A tryptophan on one of the target's helices marked this site, between a largely polar loop and a helical patch of leucine and isoleucine. The target was an archaeal uroporphyrinogen decarboxylase (URO-D) domain-containing protein, and its partner a 91-residue minibinder. Nothing was measured at the bench; all structures and outcomes were computed predictions.

Target sequence: MSPRDRLLRSLACKEVDRPAVAGMTTAATTELMDYCGAAWPEVHTNAKLMTKLGLAMYPFVGLESCRIPYCLTYEVEALGCKVDLGKKNSTPMVKSNPFYDRIDEDLVLPKREEVATLARNKVILDAARDMKAEAGDMLPTIVGVTGPFTIAGHLVGVDNLLLWIITEPEKAHKIVKFAAEYERMWLQEVEKLHIDLIQMSEPSASWDMINPDWFDEFAGPYVKRAFSGLEDTKKVLHICGNMVPMLEQMIATGADGLSIEEKSDPYKAVEIVDGRAALVGNVGVVKPLLQGTPEEVRQAALRSVDAGFNIISAGCGLSALIKKENLQAMVDAVKSLPPRRR

Starting binder: MLDEVLEIIIEVLEDYGASKELIDDVREVFSRLIKHHEKEHGSDIEEKRKFSRSLLKMLYKVLEKMKVDEDPEEVVDDIEEKVDELFDEFS

The two are predicted to dock like this:
Amino acid sequence: MSPRDRLLRSLACKEVDRPAVAGMTTAATTELMDYCGAAWPEVHTNAKLMTKLGLAMYPFVGLESCRIPYCLTYEVEALGCKVDLGKKNSTPMVKSNPFYDRIDEDLVLPKREEVATLARNKVILDAARDMKAEAGDMLPTIVGVTGPFTIAGHLVGVDNLLLWIITEPEKAHKIVKFAAEYERMWLQEVEKLHIDLIQMSEPSASWDMINPDWFDEFAGPYVKRAFSGLEDTKKVLHICGNMVPMLEQMIATGADGLSIEEKSDPYKAVEIVDGRAALVGNVGVVKPLLQGTPEEVRQAALRSVDAGFNIISAGCGLSALIKKENLQAMVDAVKSLPPRRR
Amino acid sequence: MLDEVLEIIIEVLEDYGASKELIDDVREVFSRLIKHHEKEHGSDIEEKRKFSRSLLKMLYKVLEKMKVDEDPEEVVDDIEEKVDELFDEFS
């Protein structure tokens, strides 16, 4: 069973020889960059370098995926946010919220035919094509995208968006809807790639930020709207924090898989989701991947397996300082499992 | 500190006749923002003072939504002095 076949079957909650082990969220480290000769920040704007880094985890530690890009900023850059691309050891950061003062204007979406070339979009599309051409028969190809609630938060400021939920809900709906329509058009471009899946990140819609009722009104319907840009491409929704109280909300978006971190109890998550979506995660990024020992990492990976997770991964985007030996320990723990009999 | 600022804000809203529903919503939003800020900045007192000014800007917007007779800017200015004194006592 190829890594690609294993991941797609795991995502469909079908029988596999063992769980997939993948880089579902941002999956790069400075050691990986040194290994392959492609590093941040140059990777973010260069399709050949992005392809090189996106392919590197499999030969580096045996991680069974190819994933690009490495930020939650490129959609909002296309919509006019200023972005600091960061350094070798840090990811890009949004530096402006240009729609706050413009919320009362008619918000004009880019033309559908322009979407493929806005900001860094062409770099991502070119890298995804090259990655799929190089390894797509063997390895699943994954494009990371940002959810509409988080996009809206960058456009107006997340504090402002959250306040609008209670003071001016029509403005909150307006900006999240605008973000969802843009993301839908972007996903229509991604659909043309015929890659295996997208991984959507919605950190601003976590239970730390909004309650289930606000998710159901202001986030979930717009995530679902954005997903409607896809036909065949699979969808993994990632939300950090303790998402146990929000799992029903995540399922309702129509995601094929739910990616969660170690703050979500993995046994509780499996019980609640009950096969209605695949579960992805939930090995802790800070502990044990960054700060722990290889044995602690092995035990965390095996805990996710024992709970019933379909795809084993870091629970969130990797810290750039995570060492190879700890990534190797996670991969080896999953690959050393006996053939499935359960 | 930021929890004390929130209680000052809630008292103001009560004094100006905010509904129980609005007060509950403000408490939920503002407490989540405070927790989020504290995760990002820890115990840095100057970052907390700076964020307290952001909370007061948000209070201004809530008072505008309530359509109170008083000038929201005057209400916030009076509270800003109390908040500044709170942070001066701590530092």
């Amino acid at each position: 069973m190829s890594p690609r076949d294993r991941l797609l079957r795991s995502l469909a909650c079908k029988e596999v020889d063992r769980p997939a082990v993948a880089g579902m969220t941002t999956a790069a480290t400075t050691e990986l960059m040194d290994y392959c000769g492609a590093a941040w920040p140059e990777v973010h704007t260069n399709a050949k370098l992005m392809t090189k880094l996106g392919l590197a985890m499999y030969p580096f530690v045996g991680l069974e995926s190819c994933r690009i890009p490495y930020c939650l900023t490129y959609e909002v850059e296309a919509l006019g946010c200023k972005v600091d691309l960061g350094k070798k050891n840090s990811t890009p950061m949004v530096k402006s919220n240009p729609f706050y003062d413009r919320i009362d204007e008619d918000l004009v979406l880019p033309k559908r035919e322009e979407v493929a070339t806005l900001a860094r979009n062409k770099v991502i599309l070119d890298a995804a094509r090259d990655m799929k051409a190089e390894a797509g028969d063997m390895l699943p190809t994954i494009v990371g995208v940002t959810g509409p609630f988080t996009i809206a938060g960058h456009l107006v400021g997340v504090d402002n968006l959250l306040l609008w939920i209670i003071t001016e809900p029509e403005k909150a709906h307006k900006i999240v809807k605008f973000a969802a329509e843009y993301e839908r058009m972007w996903l229509q471009e991604v659909e043309k790639l015929h890659i295996d899946l997208i991984q959507m990140s919605e950190p601003s819609a976590s239970w730390d930020m909004i309650n289930p009722d606000w998710f159901d009104e202001f986030a979930g319907p717009y995530v679902k709207r954005a997903f409607s840009g896809l036909e065949d491409t699979k969808k993994v929704l990632h939300i950090c924090g303790n998402m146990v109280p929000m799992l029903e909300q995540m399922i309702a978006t129509g995601a094929d898989g739910l990616s969660i971190e170690e703050k979500s109890d993995p046994y509780k998550a499996v019980e609640i989701v009950d096969g209605r979506a695949a579960l992805v995660g939930n090995v802790g990024v800070v502990k044990p991947l960054l700060q722990g020992t290889p044995e602690e990492v092995r035990q965390a990976a095996l805990r996710s397996v024992d709970a019933g997770f379909n795809i084993i991964s870091a629970g969130c985007g990797l810290s750039a300082l995570i060492k190879k030996e700890n990534l190797q320990a996670m991969v080896d723990a999953v690959k050393s499992l006996p053939p499935r009999r359960r | 500190m930021l929890d004390e600022v929130l209680e000052i804000i809630i008292e103001v809203l009560e004094d100006y006749g905010a509904s129980k529903e609005l007060i509950d919503d403000v408490r939920e939003v503002f407490s989540r923002l405070i927790k989020h800020h504290e995760k990002e900045h820890g115990s840095d007192i100057e970052e907390k003072r700076k964020f307290s000014r952001s909370l007061l800007k948000m209070l201004y917007k809530v008072l505008e939504k309530m359509k109170v007779d008083e000038d929201p800017e005057e209400v916030v200015d009076d509270i800003e002095e109390k908040v500044d004194e709170l942070f001066d006592e701590f530092s």

The binder met the target through its second and third helices. Below, residues numbered up to 91 belong to the binder, and higher ones to the target. Each mutant was built from and compared with the incumbent, the best design so far.

The first mutant was L22V/K39R/M66R. L22 on helix 2 and M66 on helix 3 had no lasting target contact, while K39 on helix 2 formed a salt bridge with the target's D208 but lay near its like-charged K263. Predicted engagement of the target intensified, and this mutant became the incumbent. V22 stayed out of contact, R39 kept the bridge without the close approach to K263, and R66 hydrogen-bonded to the backbone of I166. Nearby, V62 reached T167 and K65 gained a salt bridge with E168. Better polar pairing probably helped, though no single substitution could be credited.

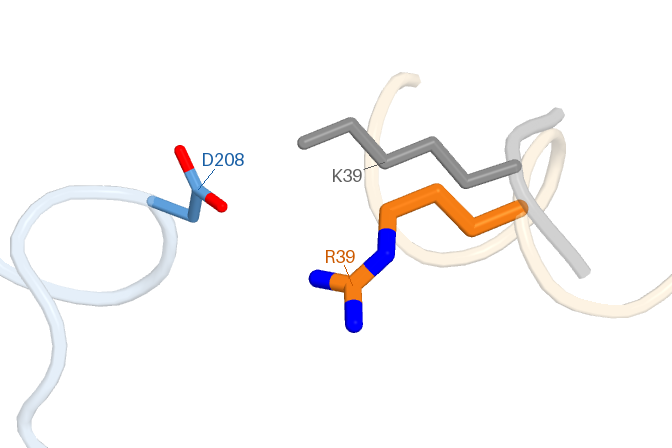
K39R beside target D208, with the old side chain gray, the new one orange and the target blue. Here and below, any dashes link polar atoms that lie close in one sampled model; the discussion ignores those that don't recur across predictions.

L33I reshaped a helix 2 leucine that rested against the target's D159 and L162. The short version for L33I: likely no change in predicted binding, so the incumbent stayed. Isoleucine touched the same residues, suggesting that this spot accepted either branching pattern in a hydrophobic side chain of that size.

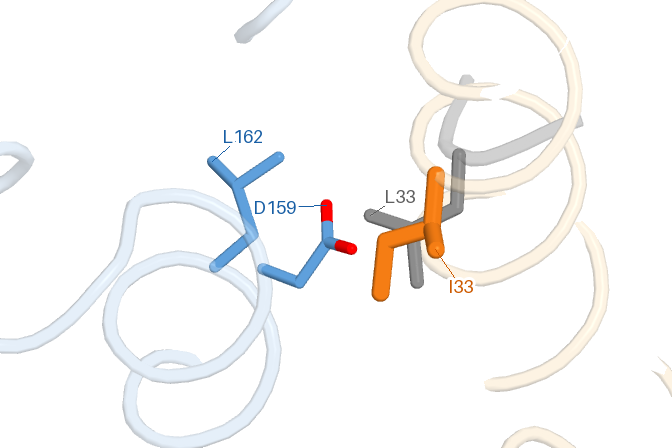
L33I with target residues D159 and L162.

In E28D/K35S/K65P, the original E28 hydrogen-bonded to the target's N211 and leaned on its tryptophan, W214. K35 had no regular partner, and K65 lay against T167 and E168. The variant behaved in the model as a severely compromised binder. The shorter D28 retained W214 but lost the hydrogen bond, and P65 kept none of the lysine's contacts. Proline may also have strained helix 3, although the blame could not be divided among the substitutions.

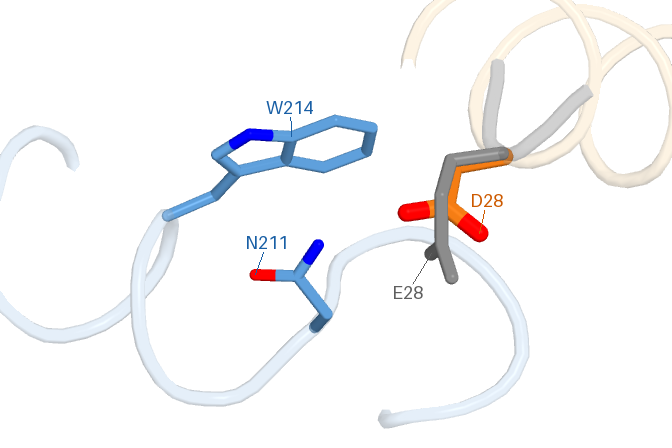
E28D with target residues N211 and W214.

H36L replaced a helix 2 histidine that sat against M209 in the target's loop. Modelled engagement persisted essentially unchanged, and the substitution was not kept. Leucine also met M209, so nonpolar contact with the methionine seemed to serve about as well as the imidazole ring.

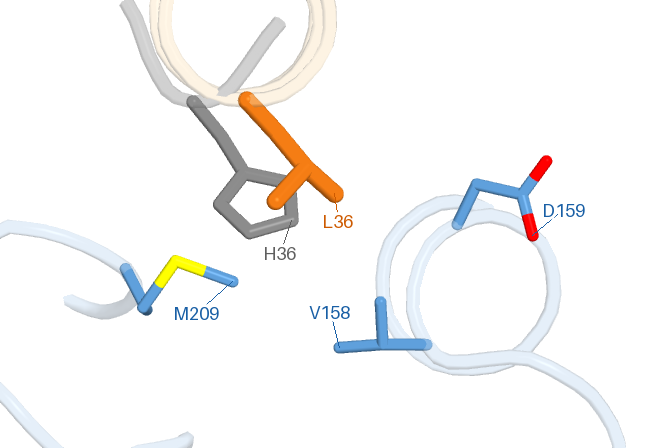
H36L with target residues V158, D159 and M209.

K65H altered only the helix 3 lysine that touched the target's T167 and paired with E168. The short version for K65H: worse binding was expected. Histidine still touched both residues, but the salt bridge disappeared. Being shorter and mostly uncharged, it was probably a poor partner for the glutamate.

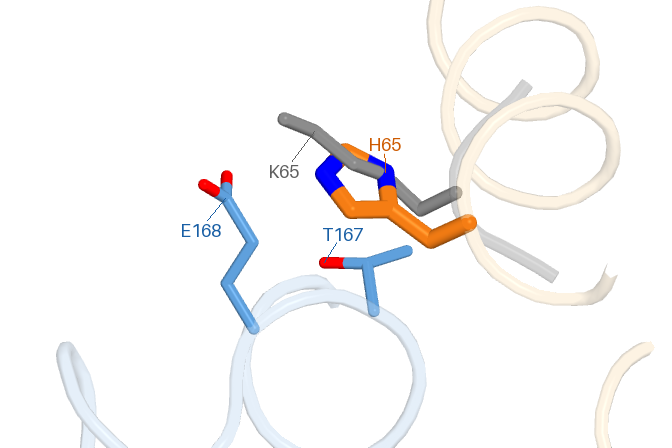
K65H with target residues T167 and E168.

R32F exchanged a helix 2 arginine that hydrogen-bonded to the backbone of the target's W207 and ran along D208, M209 and I210. Variant R32F behaved as a weaker binder in the prediction. Phenylalanine settled against L162 and M209, giving up the rest of the loop, and the binder's H36 lost M209. An exposed loop backbone likely suited a long hydrogen-bond donor better than a nonpolar ring.

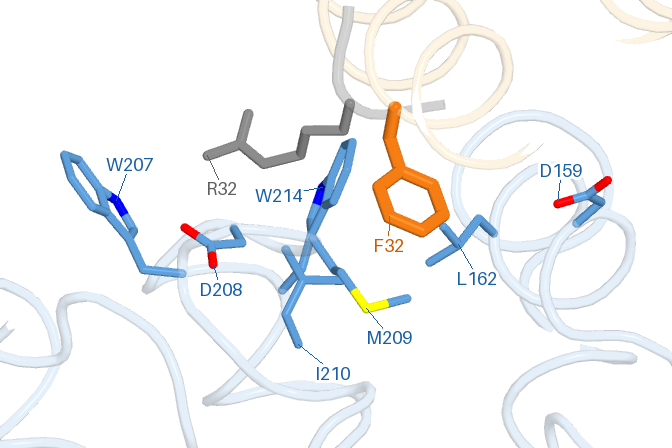
R32F with target residues including L162, W207, D208, M209 and I210.

L33D put an acid in place of the leucine lying against the target's D159 and L162. Predicted engagement waned sharply. The binder could no longer be placed reliably, leaving no new contacts to read. Since isoleucine had been tolerated, the likely causes were lost hydrophobic contact and repulsion from D159.

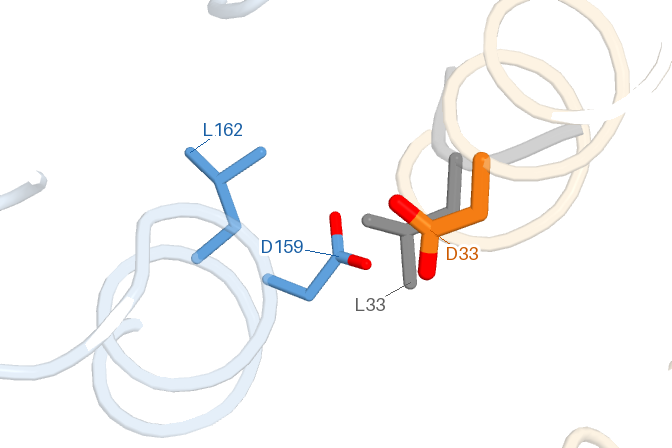
L33D with target residues D159 and L162.

F30W/R39Y/R66E spanned both contact helices. F30 had only grazed the target's L163, R39 had paired with D208, and R66 had bonded to the backbone of I166. In short, predicted binding was far worse, and no trustworthy arrangement of the complex emerged. Glutamate could not donate the arginine's hydrogen bond, tyrosine removed a charge, and tryptophan added bulk; any of these might have contributed.

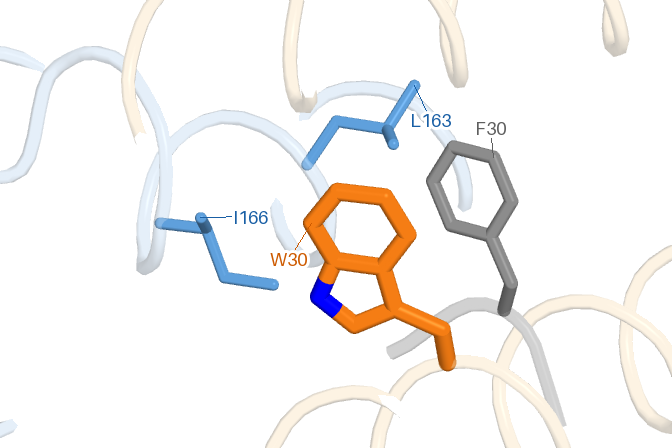
F30W with target residues L163 and I166.

V29A trimmed a helix 2 valine nestled among the target's L162, I166 and W214. The variant behaved computationally as a compromised binder. Alanine reached only I166, and a new contact between the binder's V62 and I166 did not make up the difference. The smaller side chain probably left this hydrophobic hollow underfilled.

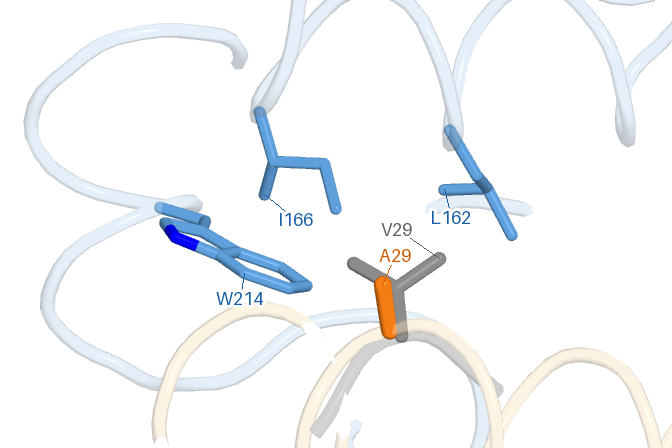
V29A with target residues L162, I166 and W214.

D25K reversed the charge of a helix 2 aspartate that touched the target's I166. Computed engagement fell steeply, and the model found no dependable placement. The I166 contact alone did not explain so large a loss. One possibility was that the negative charge supported the binder's own arrangement of helices.

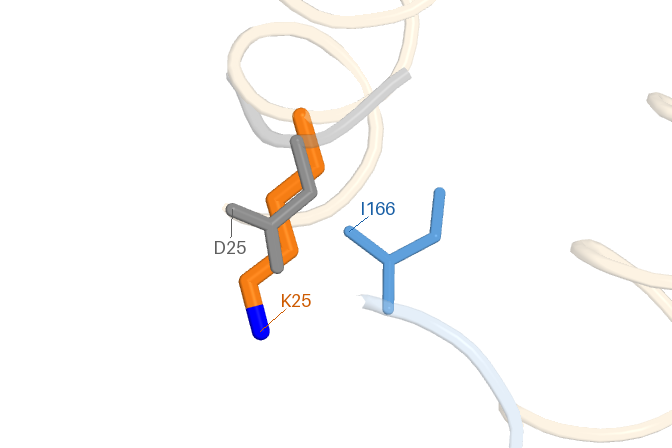
D25K with target residue I166.

E28K/R32H/R39K changed the helix 2 residues that bonded to the target's N211, W207 backbone and D208, respectively. The short version for this mutant: likely worse binding, by prediction. K28 took over the bond to W207, and H32 and H36 both bonded to D159, but K39 made no lasting contact. L33 also lost L162, and H36 lost M209. The new polar links apparently could not repay those surrendered along with the hydrophobic contacts.

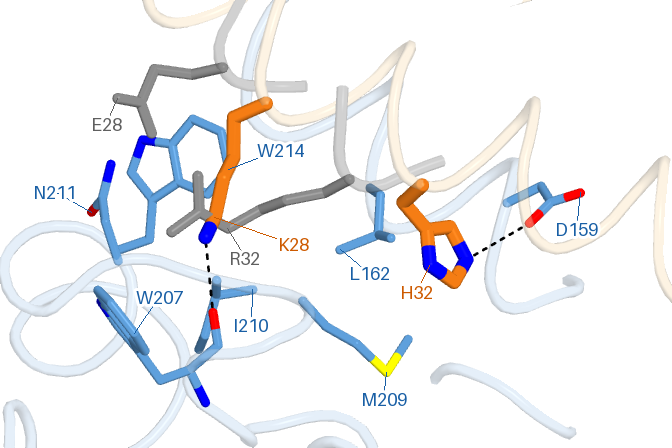
R32H and E28K with target residues including D159, W207, N211 and W214.

K35G removed a helix 2 side chain that had no persistent contact with the target. Variant K35G behaved as an improved binder in the model and became the incumbent. Glycine made no contact either, and R39 lost its salt bridge while still touching the target's D208. The contacts did not explain the gain. Glycine usually destabilizes helices, so this result offered no general rule.

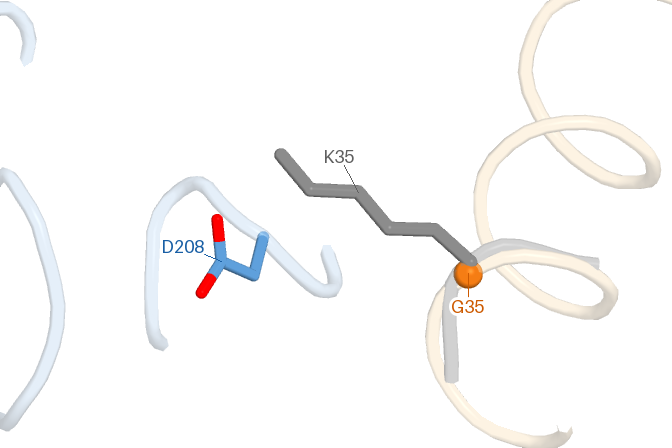
K35G with target residue D208.

V26L/R32M/H36Y ran along helix 2, where V26 had brushed the target's I166, R32 had lined the loop from W207 to N211, and H36 had met V158 and M209. Predicted engagement dropped heavily. L26 remained marginal, M32 kept M209 and I210 without the backbone hydrogen bond, and Y36 had no stable partner. R39 and K61 lost their contacts too. A looser hold on the loop would fit the R32F result, though the other substitutions may have shared the blame.

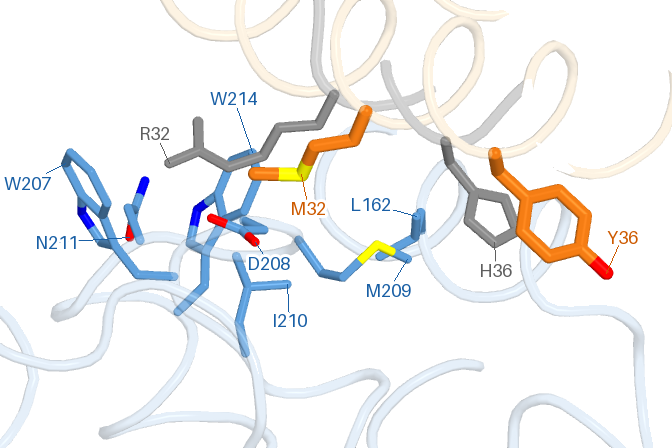
R32M and H36Y with target residues including W207, D208, M209, I210 and N211.

L33I was tried again, now alongside G35, with the leucine still against the target's D159 and L162. The short version: likely no change in modelled binding, and leucine stayed. Isoleucine preserved both contacts, again suggesting that hydrophobic character mattered more here than exact shape.

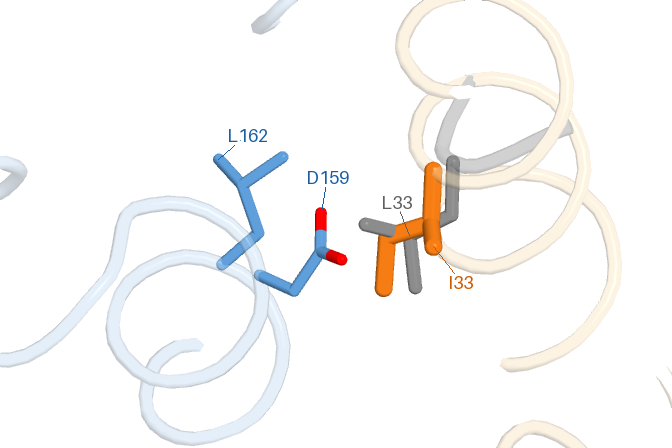
L33I in the G35 background, with target residues D159 and L162.

The best design overall carried L22V/K35G/K39R/M66R. It was predicted to bind far better than the starting binder, with a confidently modelled interface.

Final binder: MLDEVLEIIIEVLEDYGASKEVIDDVREVFSRLIGHHEREHGSDIEEKRKFSRSLLKMLYKVLEKRKVDEDPEEVVDDIEEKVDELFDEFS

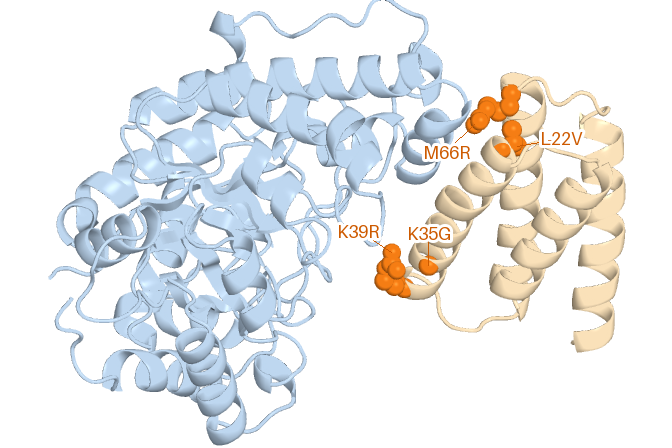
The whole final complex, with the target pale blue, the binder pale orange and side chains that differ from the start as orange spheres.

The predictions favored a hydrophobic center on binder helix 2: valine at 29 against the target's I166 and W214, and leucine or isoleucine at 33 against L162. Along the target's loop they favored arginine at 32, bonded to the W207 backbone, and accepted histidine or leucine at 36 beside M209. They also preferred aspartate over lysine at 25, lysine at 65 opposite E168 and, for unclear reasons, glycine over lysine at 35. E28, R39 and R66 belonged to the favored interface but were tested only in combinations. The changes to avoid, by these predictions, were shrinking 29, placing an acid at 33, reversing the charge at 25, and giving up the long, positively charged side chains at 32 and 65.